Design review of a nanobody against a Corynebacterium YlxR domain-containing protein

The target was a YlxR domain-containing protein from Corynebacterium, and the sequence used may be just one domain of it. The site spanned one face of a helix, a short strand and the neighboring loops. All structures and binding effects described here came from computation rather than measurement.

Target sequence: MSQGQRLRTCIATRQKHPDTELLRVVADKGDPSGRRVVPDPSRRLPGRGAWIRPDLEAVELAERTRAFRRALRMSTDVDTGHVREYLAARQQVQSAGNSPCDPELKRKTEH

Starting nanobody: QVQLVESGGALVQPGGSLRLSCAASGFTENIPFRRWYRQAPGKEREWVAGMFRNVPPTSYEDSVKGRFTISRDDARNTVYLQMNSLKPEDTAVYYCNVLANGNYWGQGTQVTVSS

Folding the sequences together gives this model.
Amino acid sequence: MSQGQRLRTCIATRQKHPDTELLRVVADKGDPSGRRVVPDPSRRLPGRGAWIRPDLEAVELAERTRAFRRALRMSTDVDTGHVREYLAARQQVQSAGNSPCDPELKRKTEH
Amino acid sequence: QVQLVESGGALVQPGGSLRLSCAASGFTENIPFRRWYRQAPGKEREWVAGMFRNVPPTSYEDSVKGRFTISRDDARNTVYLQMNSLKPEDTAVYYCNVLANGNYWGQGTQVTVSS
């Protein structure tokens, strides 16, 4: 069975993993602040990407070591808020043991 | 051919409400990021609110939290910004943005909050 398993280095831990175990993140070149980093779970976003283990501990480590800035070649302090929000919501769904994404919950909070 | 068209901008008194709409065309149904930005006169365009397709929580810039709500209607491929308790400092051109296989911007809609 021919299966290409692409290995990527996690920018936080510097360990190699199958890319299926990592989250791709990209610099948002269209954001006027020049600082925004966004999660790319579908891997369709344009531009330079970096790969990180999909948990908040890895994000904290990457922030402390400035790994996002280095890997994404950004010239300023980075804003990882969108990445943290994505991972927090993902972790909340895993803890509940329910569907990984629930757009019905979002609509209820608007009423 | 990707297009974003904003609507709903108007002149409104302080404390009032507006609902902005952004109709998207030319995208697949899987739009990962829908966002609102604004640009006040003489200032840089700034992020206001964002929504991730597969992430339930929405996010907001601090000055609009509790007053603005982003939402979507996937059947109409439209994103909304409900703006309540409007203040004069909310006066700006509001831009719809989609980050998908590229960065896409609408033309903007003017919101003016004045007595």
């Amino acid at each position: 069975m021919s299966q290409g398993q692409r290995l990527r280095t996690c920018i936080a831990t510097r360990q190699k993993h199958p890319d299926t175990e990592l989250l791709r993140v990209v610099a948002d070149k269209g954001d006027p602040s020049g600082r925004r980093v966004v999660p790319d779970p579908s891997r369709r976003l344009p531009g330079r990407g970096a790969w990180i283990r999909p948990d908040l501990e890895a994000v904290e480590l990457a922030e402390r070591t400035r790994a996002f800035r280095r890997a994404l070649r950004m010239s300023t302090d980075v804003d990882t808020g969108h990445v943290r929000e994505y991972l927090a919501a993902r972790q909340q769904v895993q803890s509940a043991g329910n569907s990984p994404c629930d757009p019905e919950l979002k609509r209820k909070t608007e009423h | 051919q990707v297009q974003l068209v904003e609507s709903g901008g108007a002149l409104v008194q302080p404390g009032g409400s507006l609902r902005l709409s952004c109709a998207a065309s030319g995208f697949t149904e899987n739009i990962p990021f829908r966002r609102w930005y604004r640009q006040a006169p003489g200032k840089e365009r700034e992020w206001v609110a964002g929504m991730f397709r597969n992430v339930p929580p929405t996010s907001y810039e601090d000055s609009v939290k509790g007053r603005f709500t982003i939402s979507r209607d996937d059947a109409r491929n439209t994103v909304y910004l409900q703006m309540n308790s409007l203040k004069p400092e909310d006066t700006a051109v509001y831009y719809c943005n989609v980050l998908a296989n590229g960065n896409y911007w609408g033309q903007g809609t003017q919101v003016t909050v004045s007595s």

Residues are numbered sequentially along each chain, not by an antibody scheme. At the start, the binder's CDR2 lay along the target helix at Glu85 and Ala89, while CDR1 and CDR3 reached the strand and loops. The binder's framework took part too, with Tyr37 hydrogen-bonded to target Asp31 and Trp47 against target Arg36 and His82. Every swap was made in the binder, on the running best.

The first design made the swap N103H in CDR3, where Asn103 had hydrogen-bonded to target Asp28 and rested against Gly30. The result was predicted to be a looser binder than the starting nanobody. It could not be placed on the target with confidence. Histidine can donate a hydrogen bond, but its larger ring may not have fitted where the small amide did.

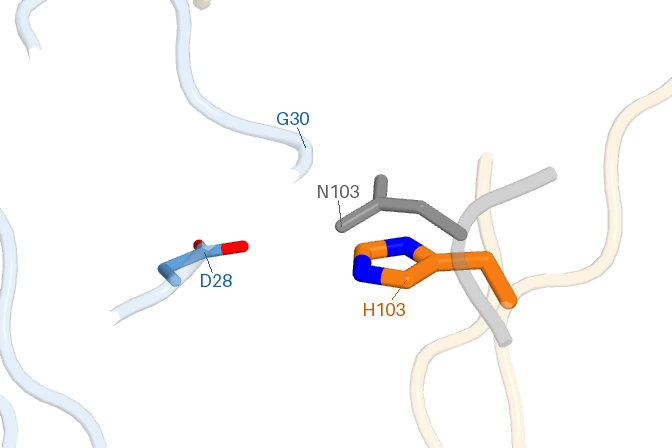
N103H beside target Asp28 and Gly30, with the old side chain in gray, the new one in orange and target residues in blue. Each close-up shows one of several predicted models, with close polar atoms joined by dashes; the description keeps to bonds found in a majority of the models.

P32L changed a CDR1 proline that had no lasting contact with the target. Predicted affinity went up sharply, and this design became the running best. Leu32 settled against target Pro41. The longer nonpolar side chain probably reached a surface that proline could not, and losing the ring may also have freed the backbone.

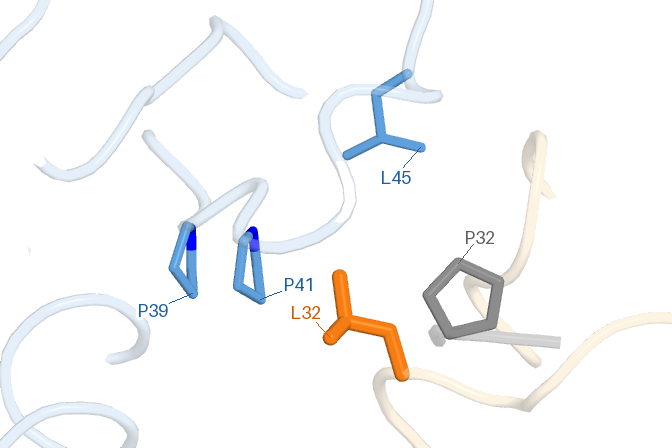
P32L with target Pro39, Pro41 and Leu45.

In G50Y+L99M, the binder's Gly50 had only grazed target Glu85, while its Leu99 had sat against target Val38 and Leu45. The pair rendered the binder far less sticky in the model. No reliable placement emerged. Tyrosine may have crowded the helix, or methionine may have fitted the nonpolar patch poorly, but the effects could not be separated.

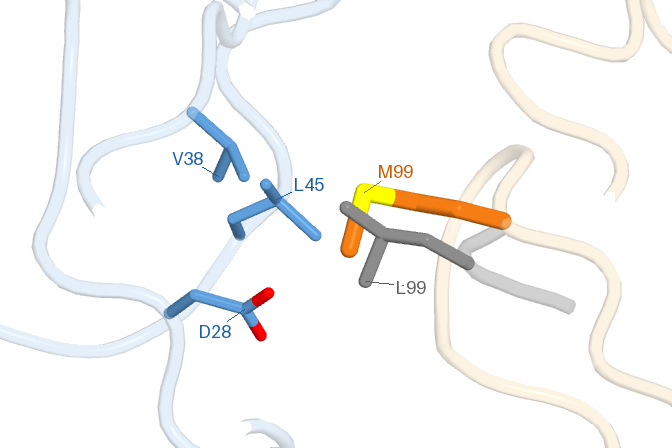
The L99M swap of this pair, with target Asp28, Val38 and Leu45.

L99I+G102D changed that same leucine along with CDR3's Gly102, which had brushed target Leu45. The running best was predicted to remain the better binder. Ile99 kept both Val38 and Leu45, and the new aspartate still only skimmed Leu45. Elsewhere, binder Arg53 gained a salt bridge to the target's own Asp102, and binder Arg45 lost target Pro32. These contacts did not clearly explain the decline or tie it to either swap.

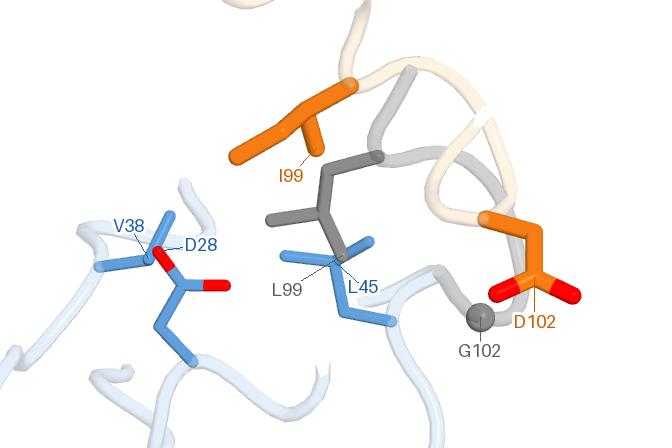
L99I+G102D with target Asp28, Val38 and Leu45.

L99K put lysine in place of the leucine lying on target Val38 and Leu45. It was a large predicted loss for binding. The model found no convincing complex, probably because a charged group is costly to bury against nonpolar side chains, even with target Asp28 nearby.

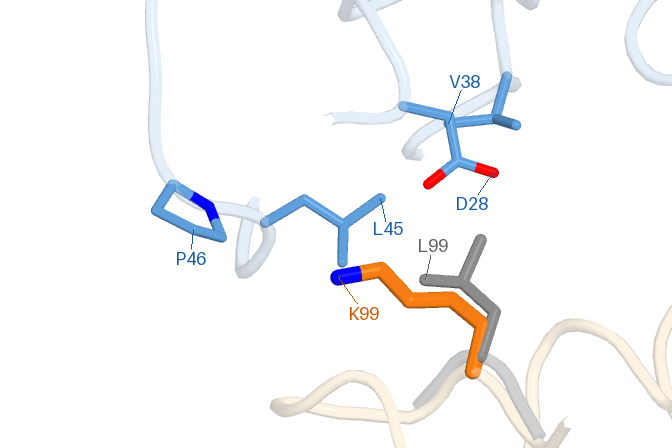
L99K laid onto the earlier design's pose, with target Asp28, Val38, Leu45 and Pro46.

R35L replaced a CDR1 arginine that formed a salt bridge with target Asp28 and both leaned on and hydrogen-bonded to His82, although it lay near the like charge of target Arg36. The variant was predicted to be a much looser binder than the running best. Its position on the target was uncertain. Leucine can make neither polar bond, and that loss apparently outweighed any relief from repulsion.

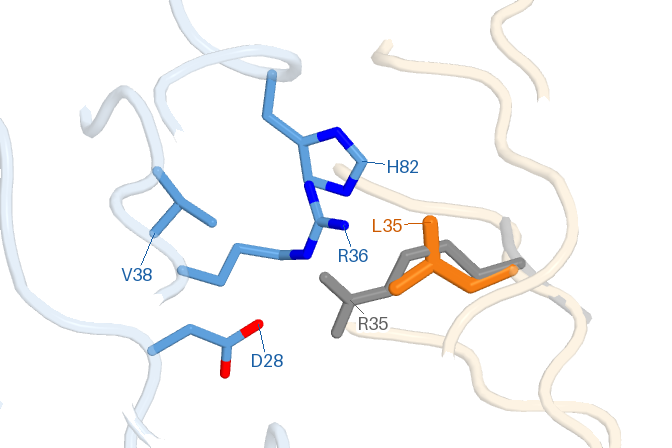
R35L laid onto the earlier design's pose, with target Asp28, Arg36, Val38 and His82.

P57D altered CDR2, where Pro57 had rested on target Glu85 and Ala89. Predicted affinity went down. Asp57 held no consistent contact with the target, plausibly because its negative charge was unwelcome near Glu85.

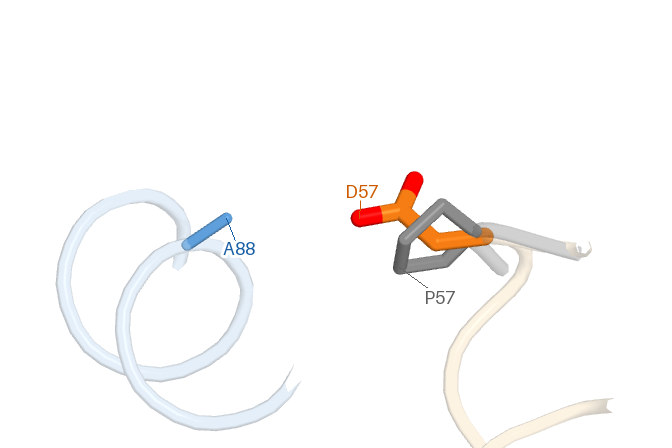
P57D near target Ala88, with the old binder laid onto the new pose.

F33M exchanged a CDR1 ring that had touched target Pro39, His82 and Glu85. The swap made the binder stickier in the prediction, and it was carried forward with P32L. Met33 kept only His82, but binder Phe52 gained contact with Pro39, His82 and Glu85. The slimmer, flexible methionine seemed to make room for the CDR2 ring to take over that surface.

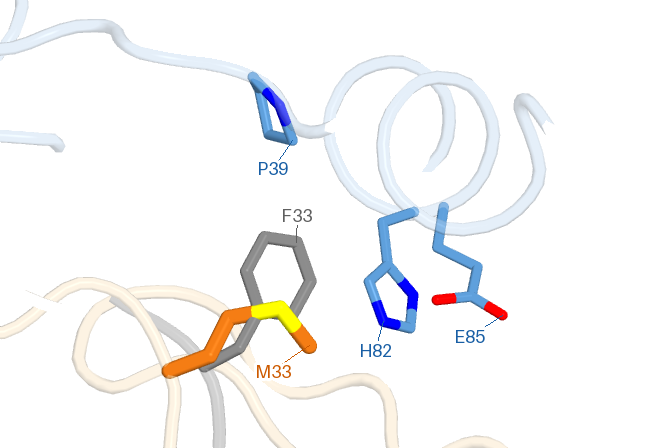
F33M with target Pro39, His82 and Glu85.

F52M then changed that CDR2 ring, which lay against target Pro39, His82, Glu85 and Tyr86. The running best was expected to stay ahead as a binder. Met52 retained Pro39, His82 and Tyr86 but lost Glu85. A flexible chain probably covered this area less fully than a broad, flat ring.

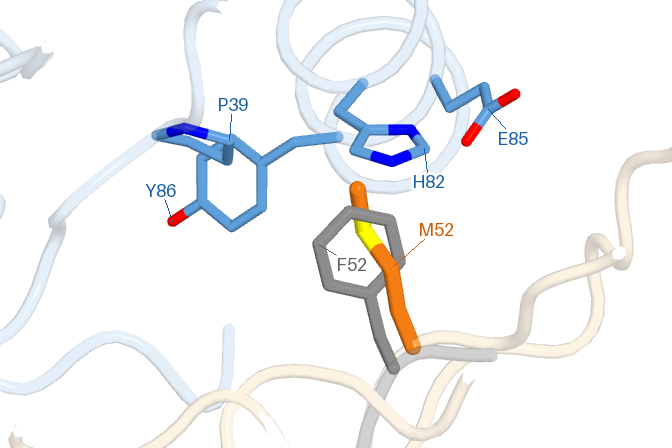
F52M with target Pro39, His82, Glu85 and Tyr86.

F52V put a short, branched side chain in place of the same ring and its contacts. This was a computed loss for binding. Val52 reached only Glu85 and Tyr86, and the nanobody moved on the target. Binder Leu32 picked up target Tyr86 and binder Arg53 met target Leu105, while binder Tyr37 lost its packing with target Pro32. Valine was likely too small to bridge from helix to strand.

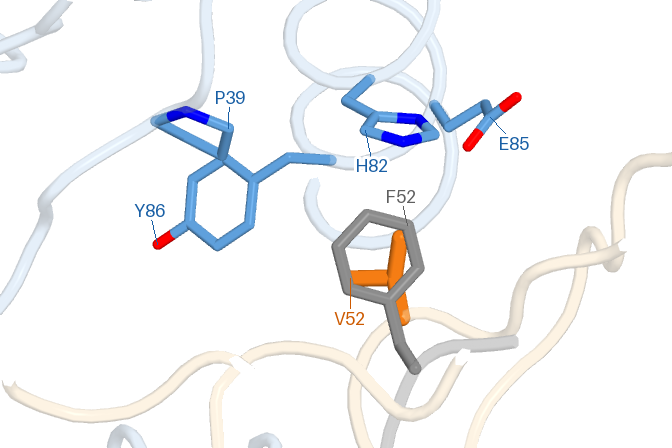
F52V with target Pro39, His82, Glu85 and Tyr86.

L99V shortened the CDR3 leucine that touched target Val38 and Leu45. The resulting binder was modelled as far looser than the running best. Val99 held Leu45 but not Val38. Binder Asn103 also lost its hydrogen bond to target Asp28, though binder Trp105 gained contact with target Gly30. The position apparently needed leucine's reach as well as its nonpolar character, perhaps to keep the rest of CDR3 seated.

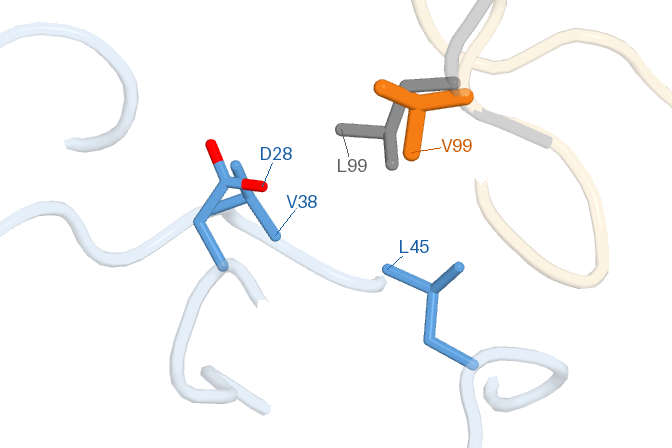
L99V with target Asp28, Val38 and Leu45.

A100L enlarged a CDR3 alanine that had only glancing contact with target Leu45. Predicted affinity stayed about the same, and the swap was not kept. Leu100 merely brushed Arg44 and Leu45, so the extra bulk seemed to find little to cover.

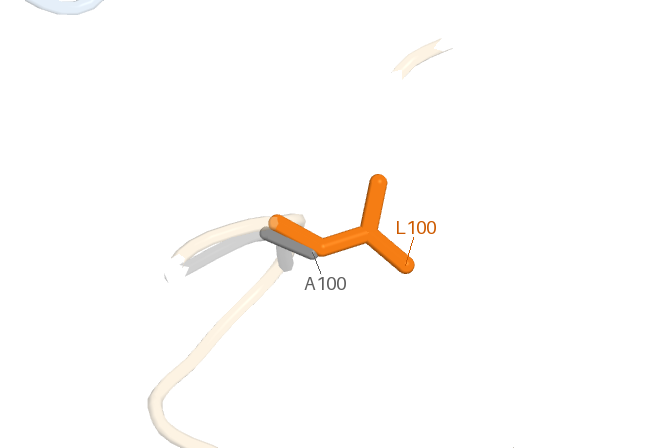
A100L, with no target residue close enough to be drawn.

P57F replaced the CDR2 proline, which by then rested on target Ala89 alone. The binder came out about as sticky as before in the model, and the running best stood. Phe57 lay on Glu85 and Ala89, the nanobody adjusted its position, and binder Pro56 reached target Val93. These added contacts brought no evident benefit, for reasons they did not reveal.

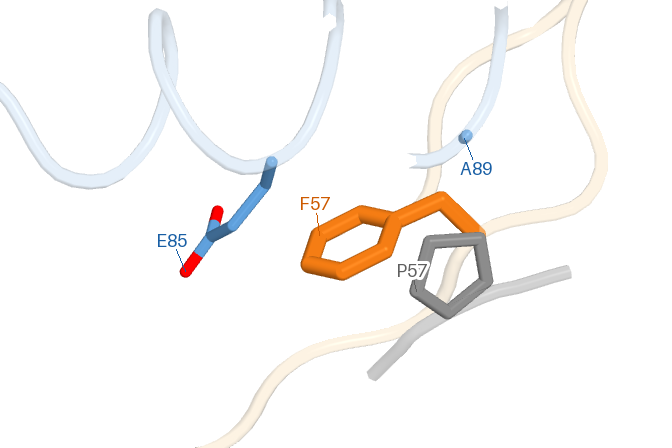
P57F with target Glu85 and Ala89.

P57S+T58H changed that proline on target Ala89 together with binder Thr58, which had no regular target contact. The running best was predicted to be outperformed, and both swaps were carried forward. Ser57 hydrogen-bonded to target Glu85, which His58 only grazed. Binder Val55 gained target Arg90, and binder Pro56 gained target Val93. A neutral hydroxyl suits a carboxylate partner, which would fit the poorer result with aspartate, but neither swap was tested alone.

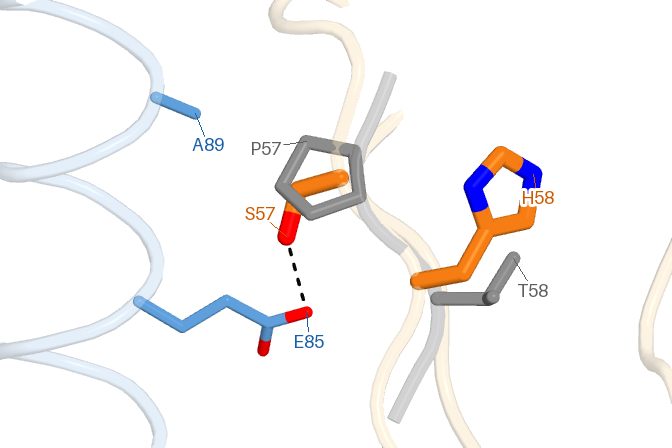
P57S+T58H with target Glu85 and Ala89.

N101D added a negative charge in CDR3, where Asn101 had lightly touched target Arg44, Leu45 and Pro46. It was roughly neutral for predicted binding and was set aside. Asp101 made the same faint contacts and no salt bridge with Arg44, perhaps because this edge was too exposed to water.

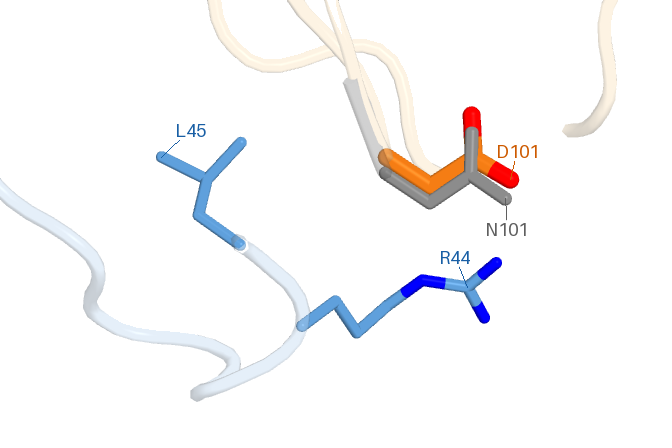
N101D with target Arg44 and Leu45.

P56A removed the CDR2 proline ring that sat against target Val93. The variant was predicted to bind about as tightly as the running best, which stayed in place. Ala56 only skimmed Ala89, and binder Val55 lost target Arg90. Those contacts farther along the helix therefore seemed to contribute little.

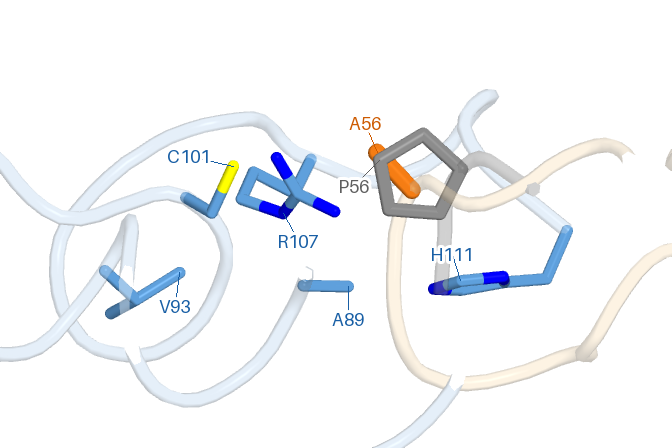
P56A with target Ala89, Val93, Cys101, Arg107 and His111.

R35T placed a small polar residue where the binder's arginine had bonded to target Asp28 and His82. Predicted affinity fell steeply. No trustworthy binding arrangement was found. As with leucine, the charge and reach were gone, and a short hydroxyl side chain apparently could not substitute.

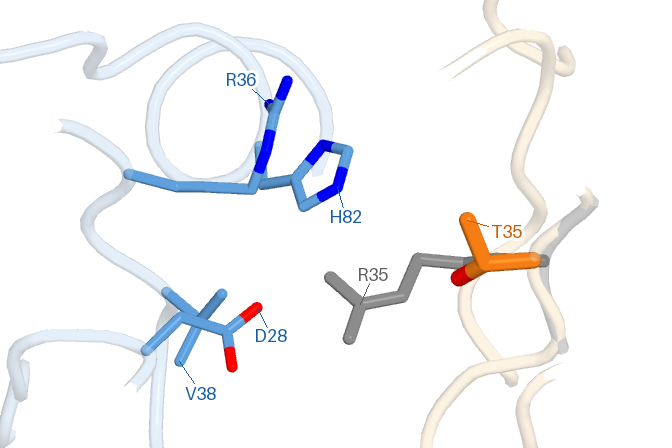
R35T laid onto the earlier design's pose, with target Asp28, Arg36, Val38 and His82.

R35W+L99M replaced both that arginine, bonded to target Asp28 and His82, and the leucine on target Val38 and Leu45. The pair left the binder much less sticky in the prediction. The nanobody sat differently, with Trp35 on Val38 and Met99 lacking any stable target contact. Binder Met33 traded target His82 for Pro39, binder Leu32 left target Pro41, and binder Tyr37 lost its hydrogen bond to target Asp31. Losing the arginine could have been enough, judging by the single swaps, but methionine's share remained unknown.

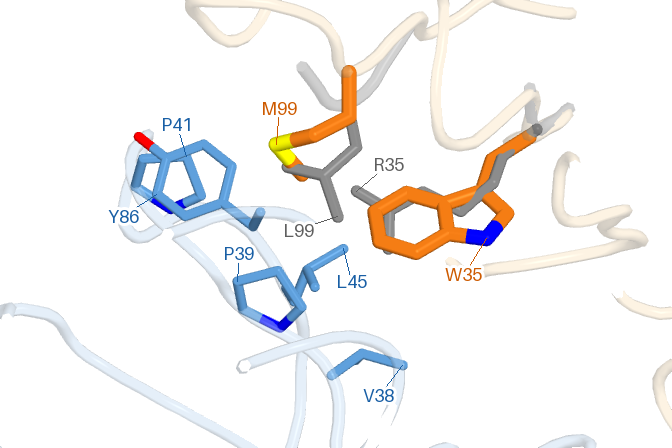
R35W+L99M with target Val38, Pro39, Pro41, Leu45 and Tyr86, with the old binder laid onto the new pose.

The best design overall carried P32L+F33M+P57S+T58H. It was predicted to bind far better than the starting nanobody, and its interface was modelled with confidence.

Final nanobody: QVQLVESGGALVQPGGSLRLSCAASGFTENILMRRWYRQAPGKEREWVAGMFRNVPSHSYEDSVKGRFTISRDDARNTVYLQMNSLKPEDTAVYYCNVLANGNYWGQGTQVTVSS

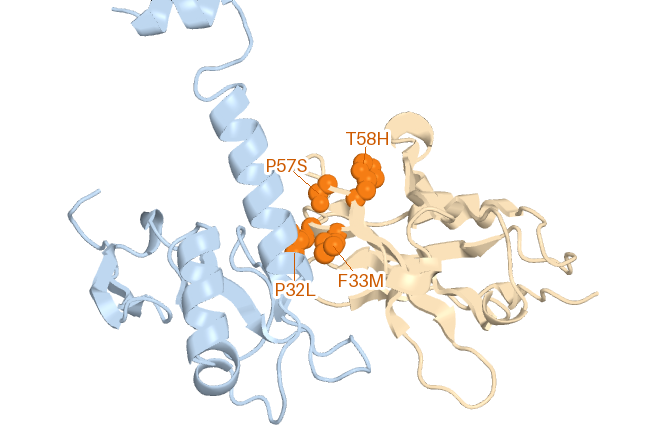
The final complex, with the target in pale blue, the binder in pale orange and side chains that differ from the start as orange spheres.

The predictions favored a binder that combined polar bonds to target Asp28 with well-fitted nonpolar contacts around the strand. Binder position 35 wanted arginine, long and positive enough to engage target Asp28 and His82, and position 103 preferred asparagine to histidine at Asp28. Position 99 wanted leucine across target Val38 and Leu45. Leucine at binder position 32, against target Pro41, gave the largest predicted gain. Methionine at 33 worked alongside phenylalanine at 52, whose ring spanned target Pro39, His82, Glu85 and Tyr86. Target Glu85 took hydrogen bonds from binder Ser57 and Ser59, although Ser57 was favored only as a pair with His58. Binder Tyr37, Arg45 and Trp47 contributed framework contacts but were never varied.

The predictions argued against replacing the binder's Arg35, shortening or charging Leu99, giving up the ring at 52, or putting an acid at 57 near target Glu85. The swaps tried at binder positions 56, 100 and 101 made little computed difference, so those positions looked the most tolerant of change.